# Designing an antibody Fv against endoribonuclease YbeY

The target was endoribonuclease YbeY from a Bacillota bacterium.

Target sequence: MQLQLFYEQEFEGAGDLAFLVNQTAQAVEEAFSTSFPKECYNVIVASEGLVRQLNRDFRHNDSVTDVLSFPLGAGDEITGEIYICWRRVESQAQEYGHSRQREFCFLLVHGILHLLGYDHGEEPNPEMRAMEEKILARLNLGRV

Starting Fv, numbered sequentially along each chain: VH: QVQLVQSGAEVKKPGSSVKVSCKASGGTIYIYLFSWVRQAPGQGLEWMGSIKPLLGKINYAQKFQGRVTITADESTSTAYMELSSLRSEDTAVYYCARHDESALGHWGQGTLVTVSS VL: DIQMTQSPSSVSASVGDRVTITCRASQGVRNFLNWYQQKPGKAPKLLIYANDKLESGVPSRFSGSGSGTDFTLTISSLQPEDFATYYCQQSFKWITFGQGTKVEIK

Folding the sequences together gives this model.
Amino acid sequence: MQLQLFYEQEFEGAGDLAFLVNQTAQAVEEAFSTSFPKECYNVIVASEGLVRQLNRDFRHNDSVTDVLSFPLGAGDEITGEIYICWRRVESQAQEYGHSRQREFCFLLVHGILHLLGYDHGEEPNPEMRAMEEKILARLNLGRV
Amino acid sequence: QVQLVQSGAEVKKPGSSVKVSCKASGGTIYIYLFSWVRQAPGQGLEWMGSIKPLLGKINYAQKFQGRVTITADESTSTAYMELSSLRSEDTAVYYCARHDESALGHWGQGTLVTVSS
Amino acid sequence: DIQMTQSPSSVSASVGDRVTITCRASQGVRNFLNWYQQKPGKAPKLLIYANDKLESGVPSRFSGSGSGTDFTLTISSLQPEDFATYYCQQSFKWITFGQGTKVEIK
């Protein structure tokens, strides 16, 4: 599994997320015992405005959201895109009492699992949530 | 709803170049993936390349690598495709299209390029 | 490149007939499989995306099915306005189109 990190703009307090993105890809591979060699995703750290526009245009919901995942196949190696709203990482980390790194990785794992096909049912999905916690535990970022 | 409006038909000599424009009405092109697809007379559809301005990514089909240049101008909401070293087999209708996820959901009207001596 | 092969190359059918067009990929494309309709002198129009999802505004007589390498477009009851050429297209690795299937109304 290969994740490529992009920033829509500079986000104050985000720092360099590349290490977390790479560690998250590795944790996913370990949790599934597979490298997912055909999975290559763009991960975009995004503003509220960008995620609202995407949510309106592709999900018919004119509101800000925390993460959006799109299956995509238009590049030589890109098979999906994950947009993570940085402002929502900040506000949700504070609301839930977690580090911003923990919240970012949670949203990234959530987006990855949707692209891997865990988007087959209604929320909540207990199997997906169990896998999220298993992956986050490998990053020492579990719920507790 | 976005509308894609392309530049008009062109007649070109072999060995010259053509630049086709695609203007997105009522919106930005910055966050979207755009593709160029051509269709020779009586033939099928052929993908030439794609651009996603937000990511600074441009992909070209191997067949056109070195002859095609795809660019975008956010200030005018316009994508461009330039094909160089034109041959008679490049006579085709050239389409721009905006992706809705992995599918080409919005198409321009097409631009006929005729290459003749 | 992933090659897309459509069958048949053309079909003549009557209004009300069920029409089936098949598309085979040279390797698996998951659900990154789309169908387009093109009428003479017009740009292609998206009908089906992600294998089996109907694009907004497309009549429900159109449906997509299949998986992996083998895909089918079905028109359950052919209408006069369905005279067109139909293309499958994959977007799993690059973009490739099938060669097209021309549907002619008798």

All structures and binding outcomes described here were computed rather than measured.

## Candidate 1

The first candidate combined heavy-chain K57N with light-chain F92H. Lys57, in CDR-H2, had only grazed the target, while Phe92, in CDR-L3, had packed against target Lys38. Compared with the starting design, its predicted binding was judged about equivalent, and neither mutation was kept.

Asn57 made no steady contact, and His92 formed a backbone hydrogen bond with target Gly73. Gains and losses nearby may have cancelled out.

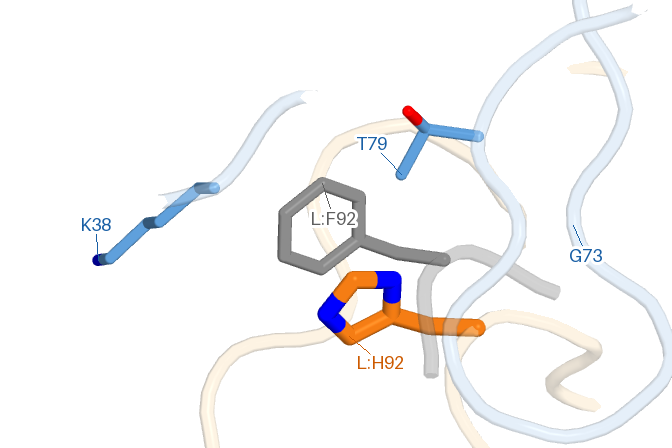
Light-chain F92H is shown with target Lys38, Gly73 and Thr79, with the old side chain gray, the new one orange and the target blue. These views use one predicted model apiece and draw its polar contacts as dashes; a bond that most other predictions lack is treated as absent in the text.

## Candidate 2

Heavy-chain Y32F was paired with heavy-chain N59S. Tyr32, in CDR-H1, had hydrogen-bonded to Gln53 and Asp57 on a target helix and packed against neighboring Phe58. Asn59 had brushed the target's Ala74–Asp76 loop. In this binder, the pair sharply reduced predicted binding.

Ser59 gained a hydrogen bond to target Asp76. Phe32 kept the aromatic packing but, lacking a hydroxyl, lost both hydrogen bonds, which was the likelier cause.

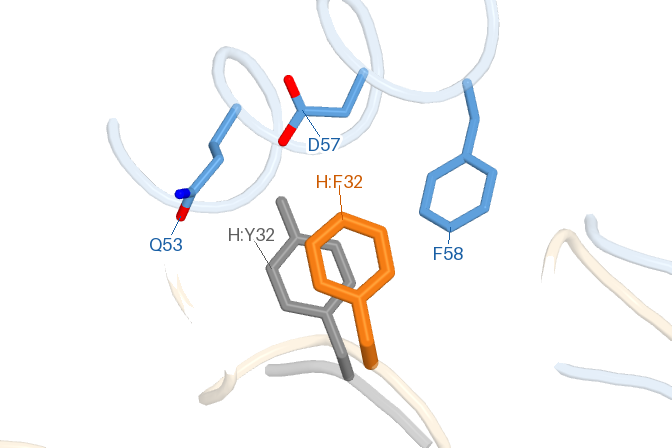
Heavy-chain Y32F is shown with target Gln53, Asp57 and Phe58.

## Candidate 3

Next came heavy-chain T28F and L55G. Thr28 had scarcely reached target Gln53, whereas Leu55, in CDR-H2, had rested on Phe6, Asn42 and Ile44 of the target's strands. With these mutations, the complex was expected to be much less stable.

No reliable binding mode emerged. Glycine probably left a hydrophobic patch uncovered, although the bulky Phe28 could also have interfered.

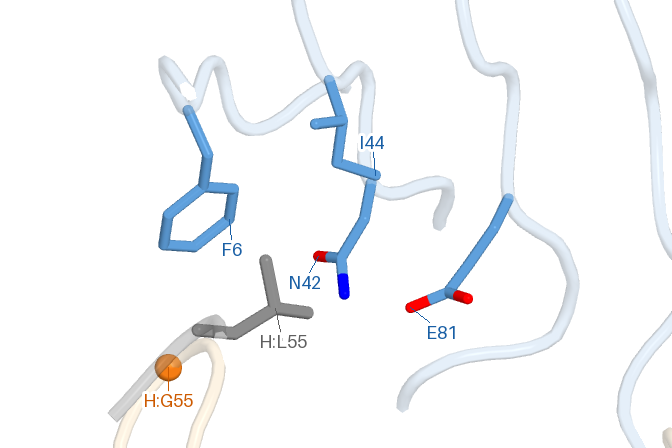
Heavy-chain L55G is shown with target Phe6, Asn42, Ile44 and Glu81.

## Candidate 4

Heavy-chain Y32D replaced the tyrosine on the target helix, and light-chain R30N replaced a CDR-L1 arginine that had formed a salt bridge with target Glu39. This binder likely ranked far below the current lead, still the starting design.

The model could not place it with confidence. Aspartate offered no ring for target Phe58 and might have repelled target Asp57, while asparagine could not supply the arginine's charge.

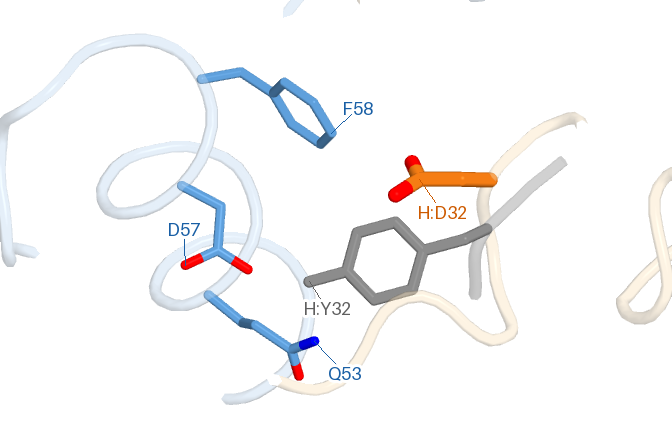
Heavy-chain Y32D is shown with target Gln53, Asp57 and Phe58.

## Candidate 5

This candidate carried heavy-chain L33R, D100Y and S102F with light-chain W94N. Leu33 had packed on target Ala74, and the CDR-H3 residues Asp100 and Ser102 on target Phe58 and Leu72, respectively. Trp94 had lain against target Gly75 and Asp76. Against the current lead, its predicted binding was judged far worse.

Its position on the target was uncertain. Three larger side chains may have crowded the interface, but no single mutation could be blamed.

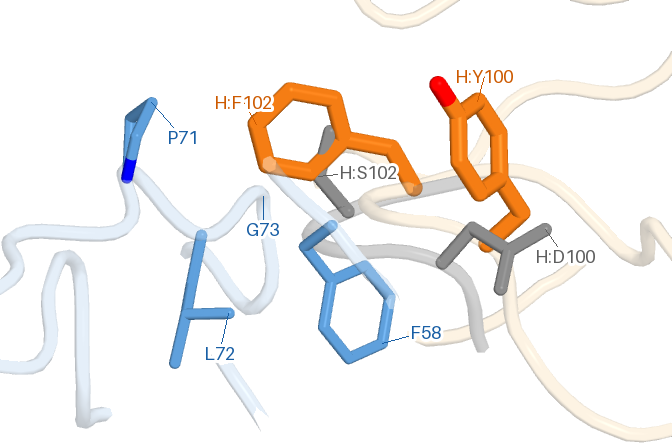
Heavy-chain S102F and D100Y are shown with target Phe58, Pro71, Leu72 and Gly73.

## Candidate 6

Heavy-chain L33Y and light-chain W94Y changed two residues that had packed on the target's Ala74–Asp76 loop. Together they boosted predicted binding, and the candidate became the current lead.

Tyr33 packed on target Leu72 and Ala74 and hydrogen-bonded to Asp76, while Tyr94 made a backbone hydrogen bond with target Gly75. CDR-H3 also gained packing contacts. A ring tipped with a hydroxyl plausibly suited this partly nonpolar, partly acidic loop, though neither mutation was tested alone.

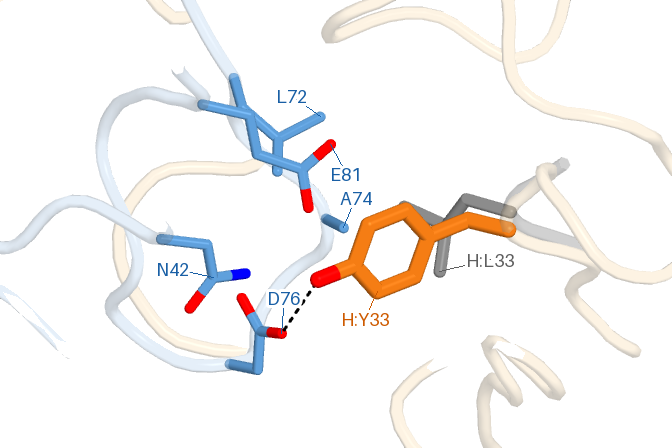
Heavy-chain L33Y is shown with target Asn42, Leu72, Ala74, Asp76 and Glu81.

## Candidate 7

Heavy-chain R98D and E101S both altered CDR-H3. Arg98 had made no steady target contact, but Glu101 had formed a salt bridge with target Arg59 and packed on Phe58 and Phe70. With both mutations, the complex was predicted to be less stable.

Asp98 stayed clear of the target, and Ser101 barely reached it. Serine probably lacked both the length and the charge this position needed.

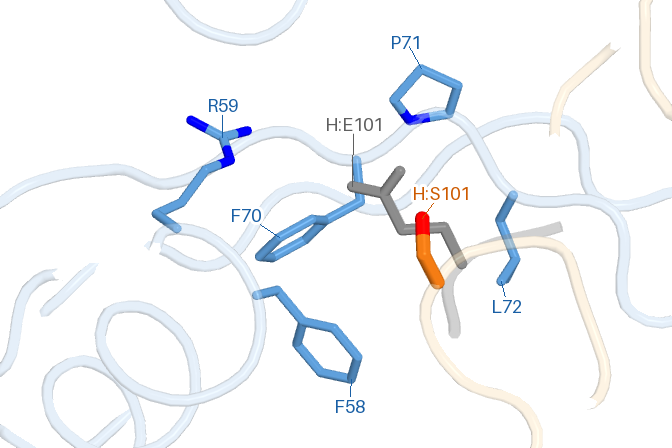
Heavy-chain E101S is shown with target Phe58, Arg59, Phe70, Pro71 and Leu72.

## Candidate 8

Heavy-chain L55F was combined with heavy-chain D100Y. In the current lead, Leu55 packed on target Phe6, and Asp100 lightly touched target Phe58. The resulting binder likely ranked below that lead.

Phe55 packed on target Phe6 and Ile44, and Tyr100 on target Phe58. However, heavy-chain Glu101 lost its contact with Phe58 and its salt bridge to target Arg59, suggesting that the added packing displaced something more valuable.

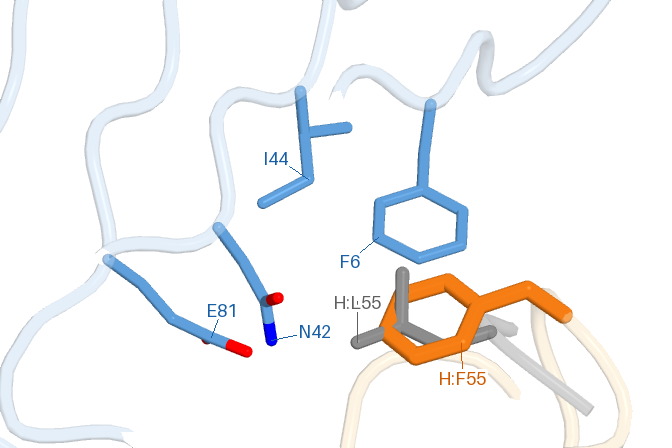
Heavy-chain L55F is shown with target Phe6, Asn42, Ile44 and Glu81.

## Candidate 9

Heavy-chain I31P and L104I were joined by light-chain D52S and F92L. Ile31 had packed on target Leu50, Gln53 and Leu54, and Phe92 now lay on target Thr79. The other two residues had no steady contacts. In the computed comparison, binding was judged better, and all four mutations entered the current lead.

Pro31 retained only the Leu50 contact, Leu92 made a backbone hydrogen bond with target Glu77, and Ile104 and Ser52 remained uninvolved. Proline may have stiffened CDR-H1, but the contacts did not clearly explain the gain.

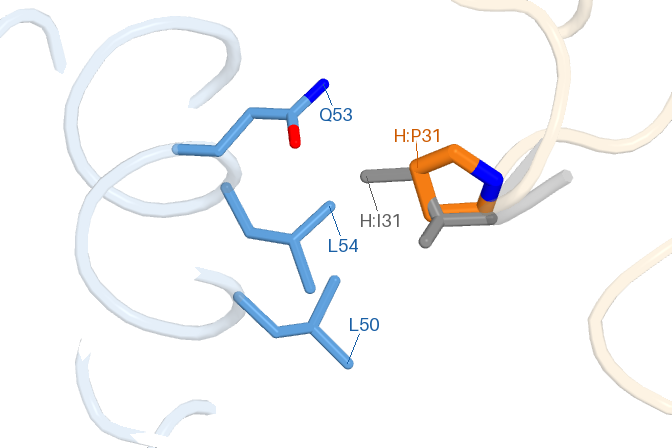
Heavy-chain I31P is shown with target Leu50, Gln53 and Leu54.

## Candidate 10

This candidate introduced heavy-chain T28N and L54Y with light-chain Y94N and I95M. Thr28 had grazed target Gln53, and Leu54 had packed on target Glu8. Tyr94 had bonded to target Gly75 through the backbone, and Ile95 had packed on target Ala74. The combination greatly reduced predicted binding.

Asn28, Asn94 and Met95 preserved those contacts. Tyr54 even added packing on target Ile44 and hydrogen bonds to the backbone of target Tyr7 and Glu8. The contacts therefore left the decline unexplained.

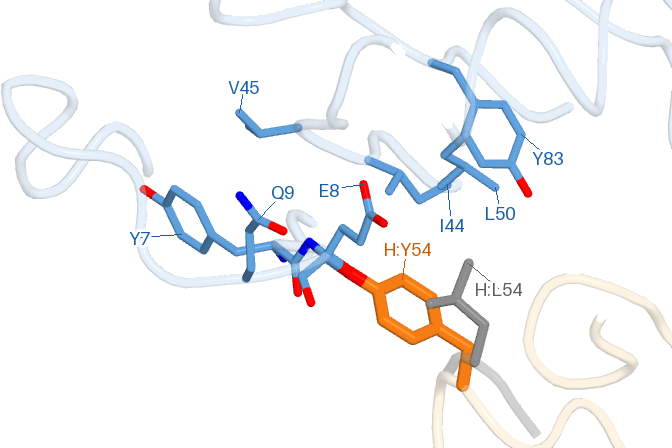
Heavy-chain L54Y is shown with target Tyr7, Glu8, Ile44 and their neighbors.

## Candidate 11

Heavy-chain F34I changed a CDR-H1 residue with no steady target contact, and heavy-chain R98K changed one that now just brushed target Phe58. With this pair, the complex was expected to be more stable, so the candidate became the current lead.

Neither new side chain engaged the target further, but heavy-chain Lys57 gained a hydrogen bond to target Gln4. The benefit was probably indirect, perhaps through better seating of the loops.

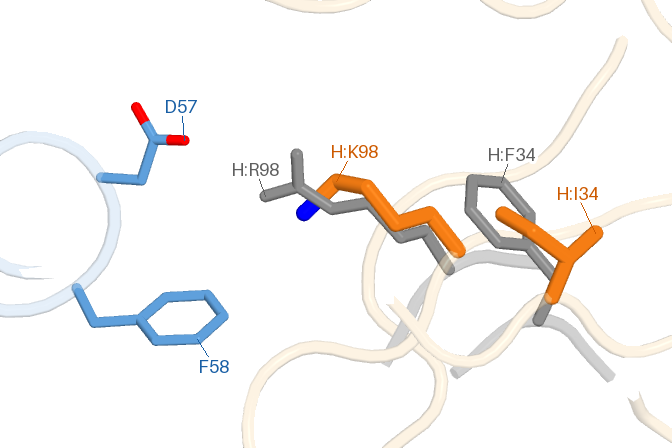
Heavy-chain R98K and F34I are shown with target Asp57 and Phe58.

## Candidate 12

Heavy-chain Y32G removed the side chain that had engaged target Gln53, Asp57 and Phe58. Heavy-chain S102A trimmed one that had only skimmed target Pro71–Gly73. This binder likely ranked far below the current lead.

No dependable complex was modelled. Every replacement of Tyr32 had now accompanied a large decline, suggesting an anchoring role, although each had come with a second mutation.

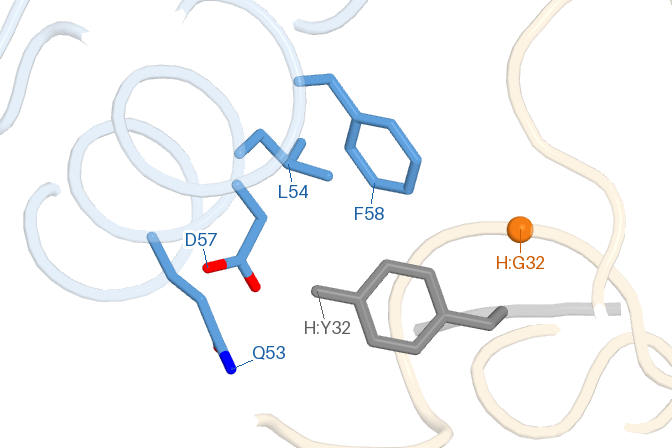
Heavy-chain Y32G is shown with target Gln53, Leu54, Asp57 and Phe58.

## Candidate 13

Heavy-chain L54Y, K57Y and E101N were combined with light-chain R30L. Leu54 had packed on target Glu8. Lys57, Glu101 and Arg30 had formed salt bridges with target Asp76, Arg59 and Glu39, respectively, and Lys57 had also contacted target Gln4, Phe6 and Asn42. Predicted binding was judged far worse than that of the current lead.

The model found no convincing placement. Removing three complementary charges at once was a plausible cause.

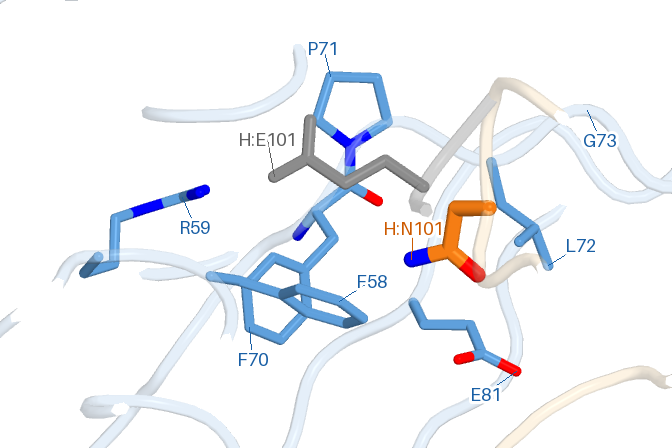
Heavy-chain E101N, laid onto the earlier design's pose, is shown with target Phe58, Arg59, Phe70 and their neighbors.

## Candidate 14

Heavy-chain P31A and K52R came with light-chain F32L and L92I. Pro31 had packed on target Leu50, and Lys52 had bonded to target Glu81 and Tyr83. Phe32 had covered target Leu72, Gly73 and Thr79, and Leu92 had made a backbone bond with target Glu77. These mutations markedly reduced predicted binding.

Arg52 and Ile92 preserved their bonds, but Ala31 barely met the helix and Leu32 packed only on Gly73. The smaller side chains at those two sites probably loosened the fit.

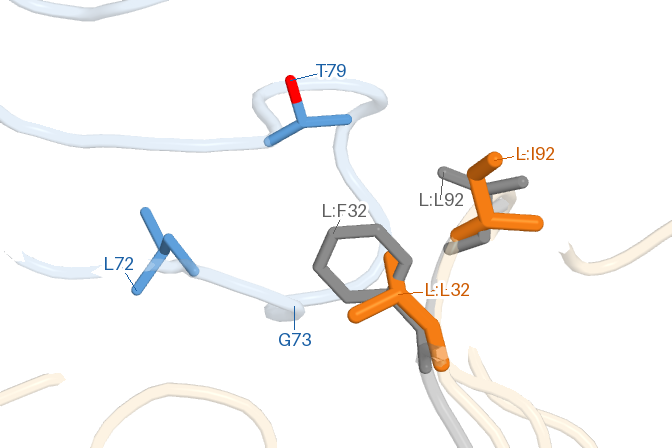
Light-chain F32L and L92I are shown with target Leu72, Gly73 and Thr79.

## Candidate 15

Light-chain R30E was paired with light-chain L92H. Arg30 had bonded to target Glu39 and the backbone of target Lys38, and Leu92 to the backbone of target Glu77. With these mutations, the complex was predicted to be less stable.

His92 kept the backbone bond, whereas Glu30 merely grazed Lys38. Reversing the charge beside Glu39 was the likelier cause.

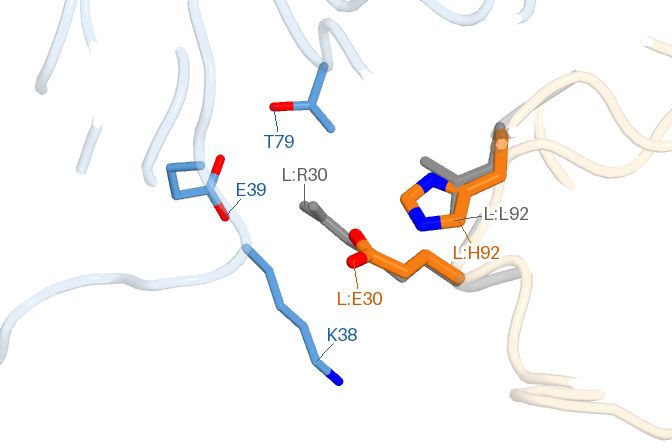
Light-chain L92H and R30E are shown with target Lys38, Glu39 and Thr79.

## The resulting design

Candidate 11 was the best overall, with a confidently modelled interface and far better predicted binding than the start. It carried heavy-chain I31P, L33Y, F34I, R98K and L104I, and light-chain D52S, F92L and W94Y.

Final sequence: VH: QVQLVQSGAEVKKPGSSVKVSCKASGGTIYPYYISWVRQAPGQGLEWMGSIKPLLGKINYAQKFQGRVTITADESTSTAYMELSSLRSEDTAVYYCAKHDESAIGHWGQGTLVTVSS VL: DIQMTQSPSSVSASVGDRVTITCRASQGVRNFLNWYQQKPGKAPKLLIYANSKLESGVPSRFSGSGSGTDFTLTISSLQPEDFATYYCQQSLKYITFGQGTKVEIK

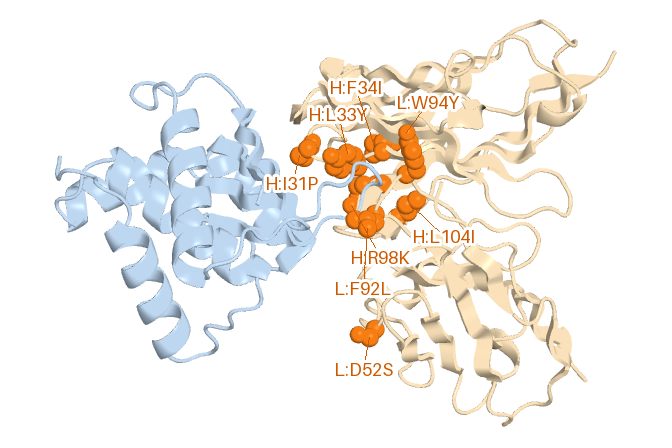
The final complex is shown with the target pale blue, the binder pale orange and the side chains that differ from the start as orange spheres.

## What the predictions favored

Because mutations were tested in groups, each preference was an inference. The predictions favored aromatic side chains at three sites. Heavy-chain Tyr32 offered a ring and a hydroxyl to the target's Gln53–Phe58 helix, while heavy-chain Tyr33 and light-chain Phe32 held the target loop around Leu72–Thr79. CDR-L3 secured that loop largely through backbone hydrogen bonds. Compact nonpolar residues suited heavy-chain positions 31, 54 and 55, facing target Leu50, Glu8 and Phe6.

Complementary charges were also favored: heavy-chain Glu101 for target Arg59, heavy-chain Lys52 for target Glu81, and light-chain Arg30 for target Glu39. Heavy-chain Lys57, replaceable at the start, later paired with target Asp76.

The predictions argued against replacing heavy-chain Tyr32, removing or reversing the established charges, and stripping the side chain from heavy-chain position 55. Aromatic rings at heavy-chain positions 54, 55 and 100 appeared only in poorer candidates, even when they added contacts.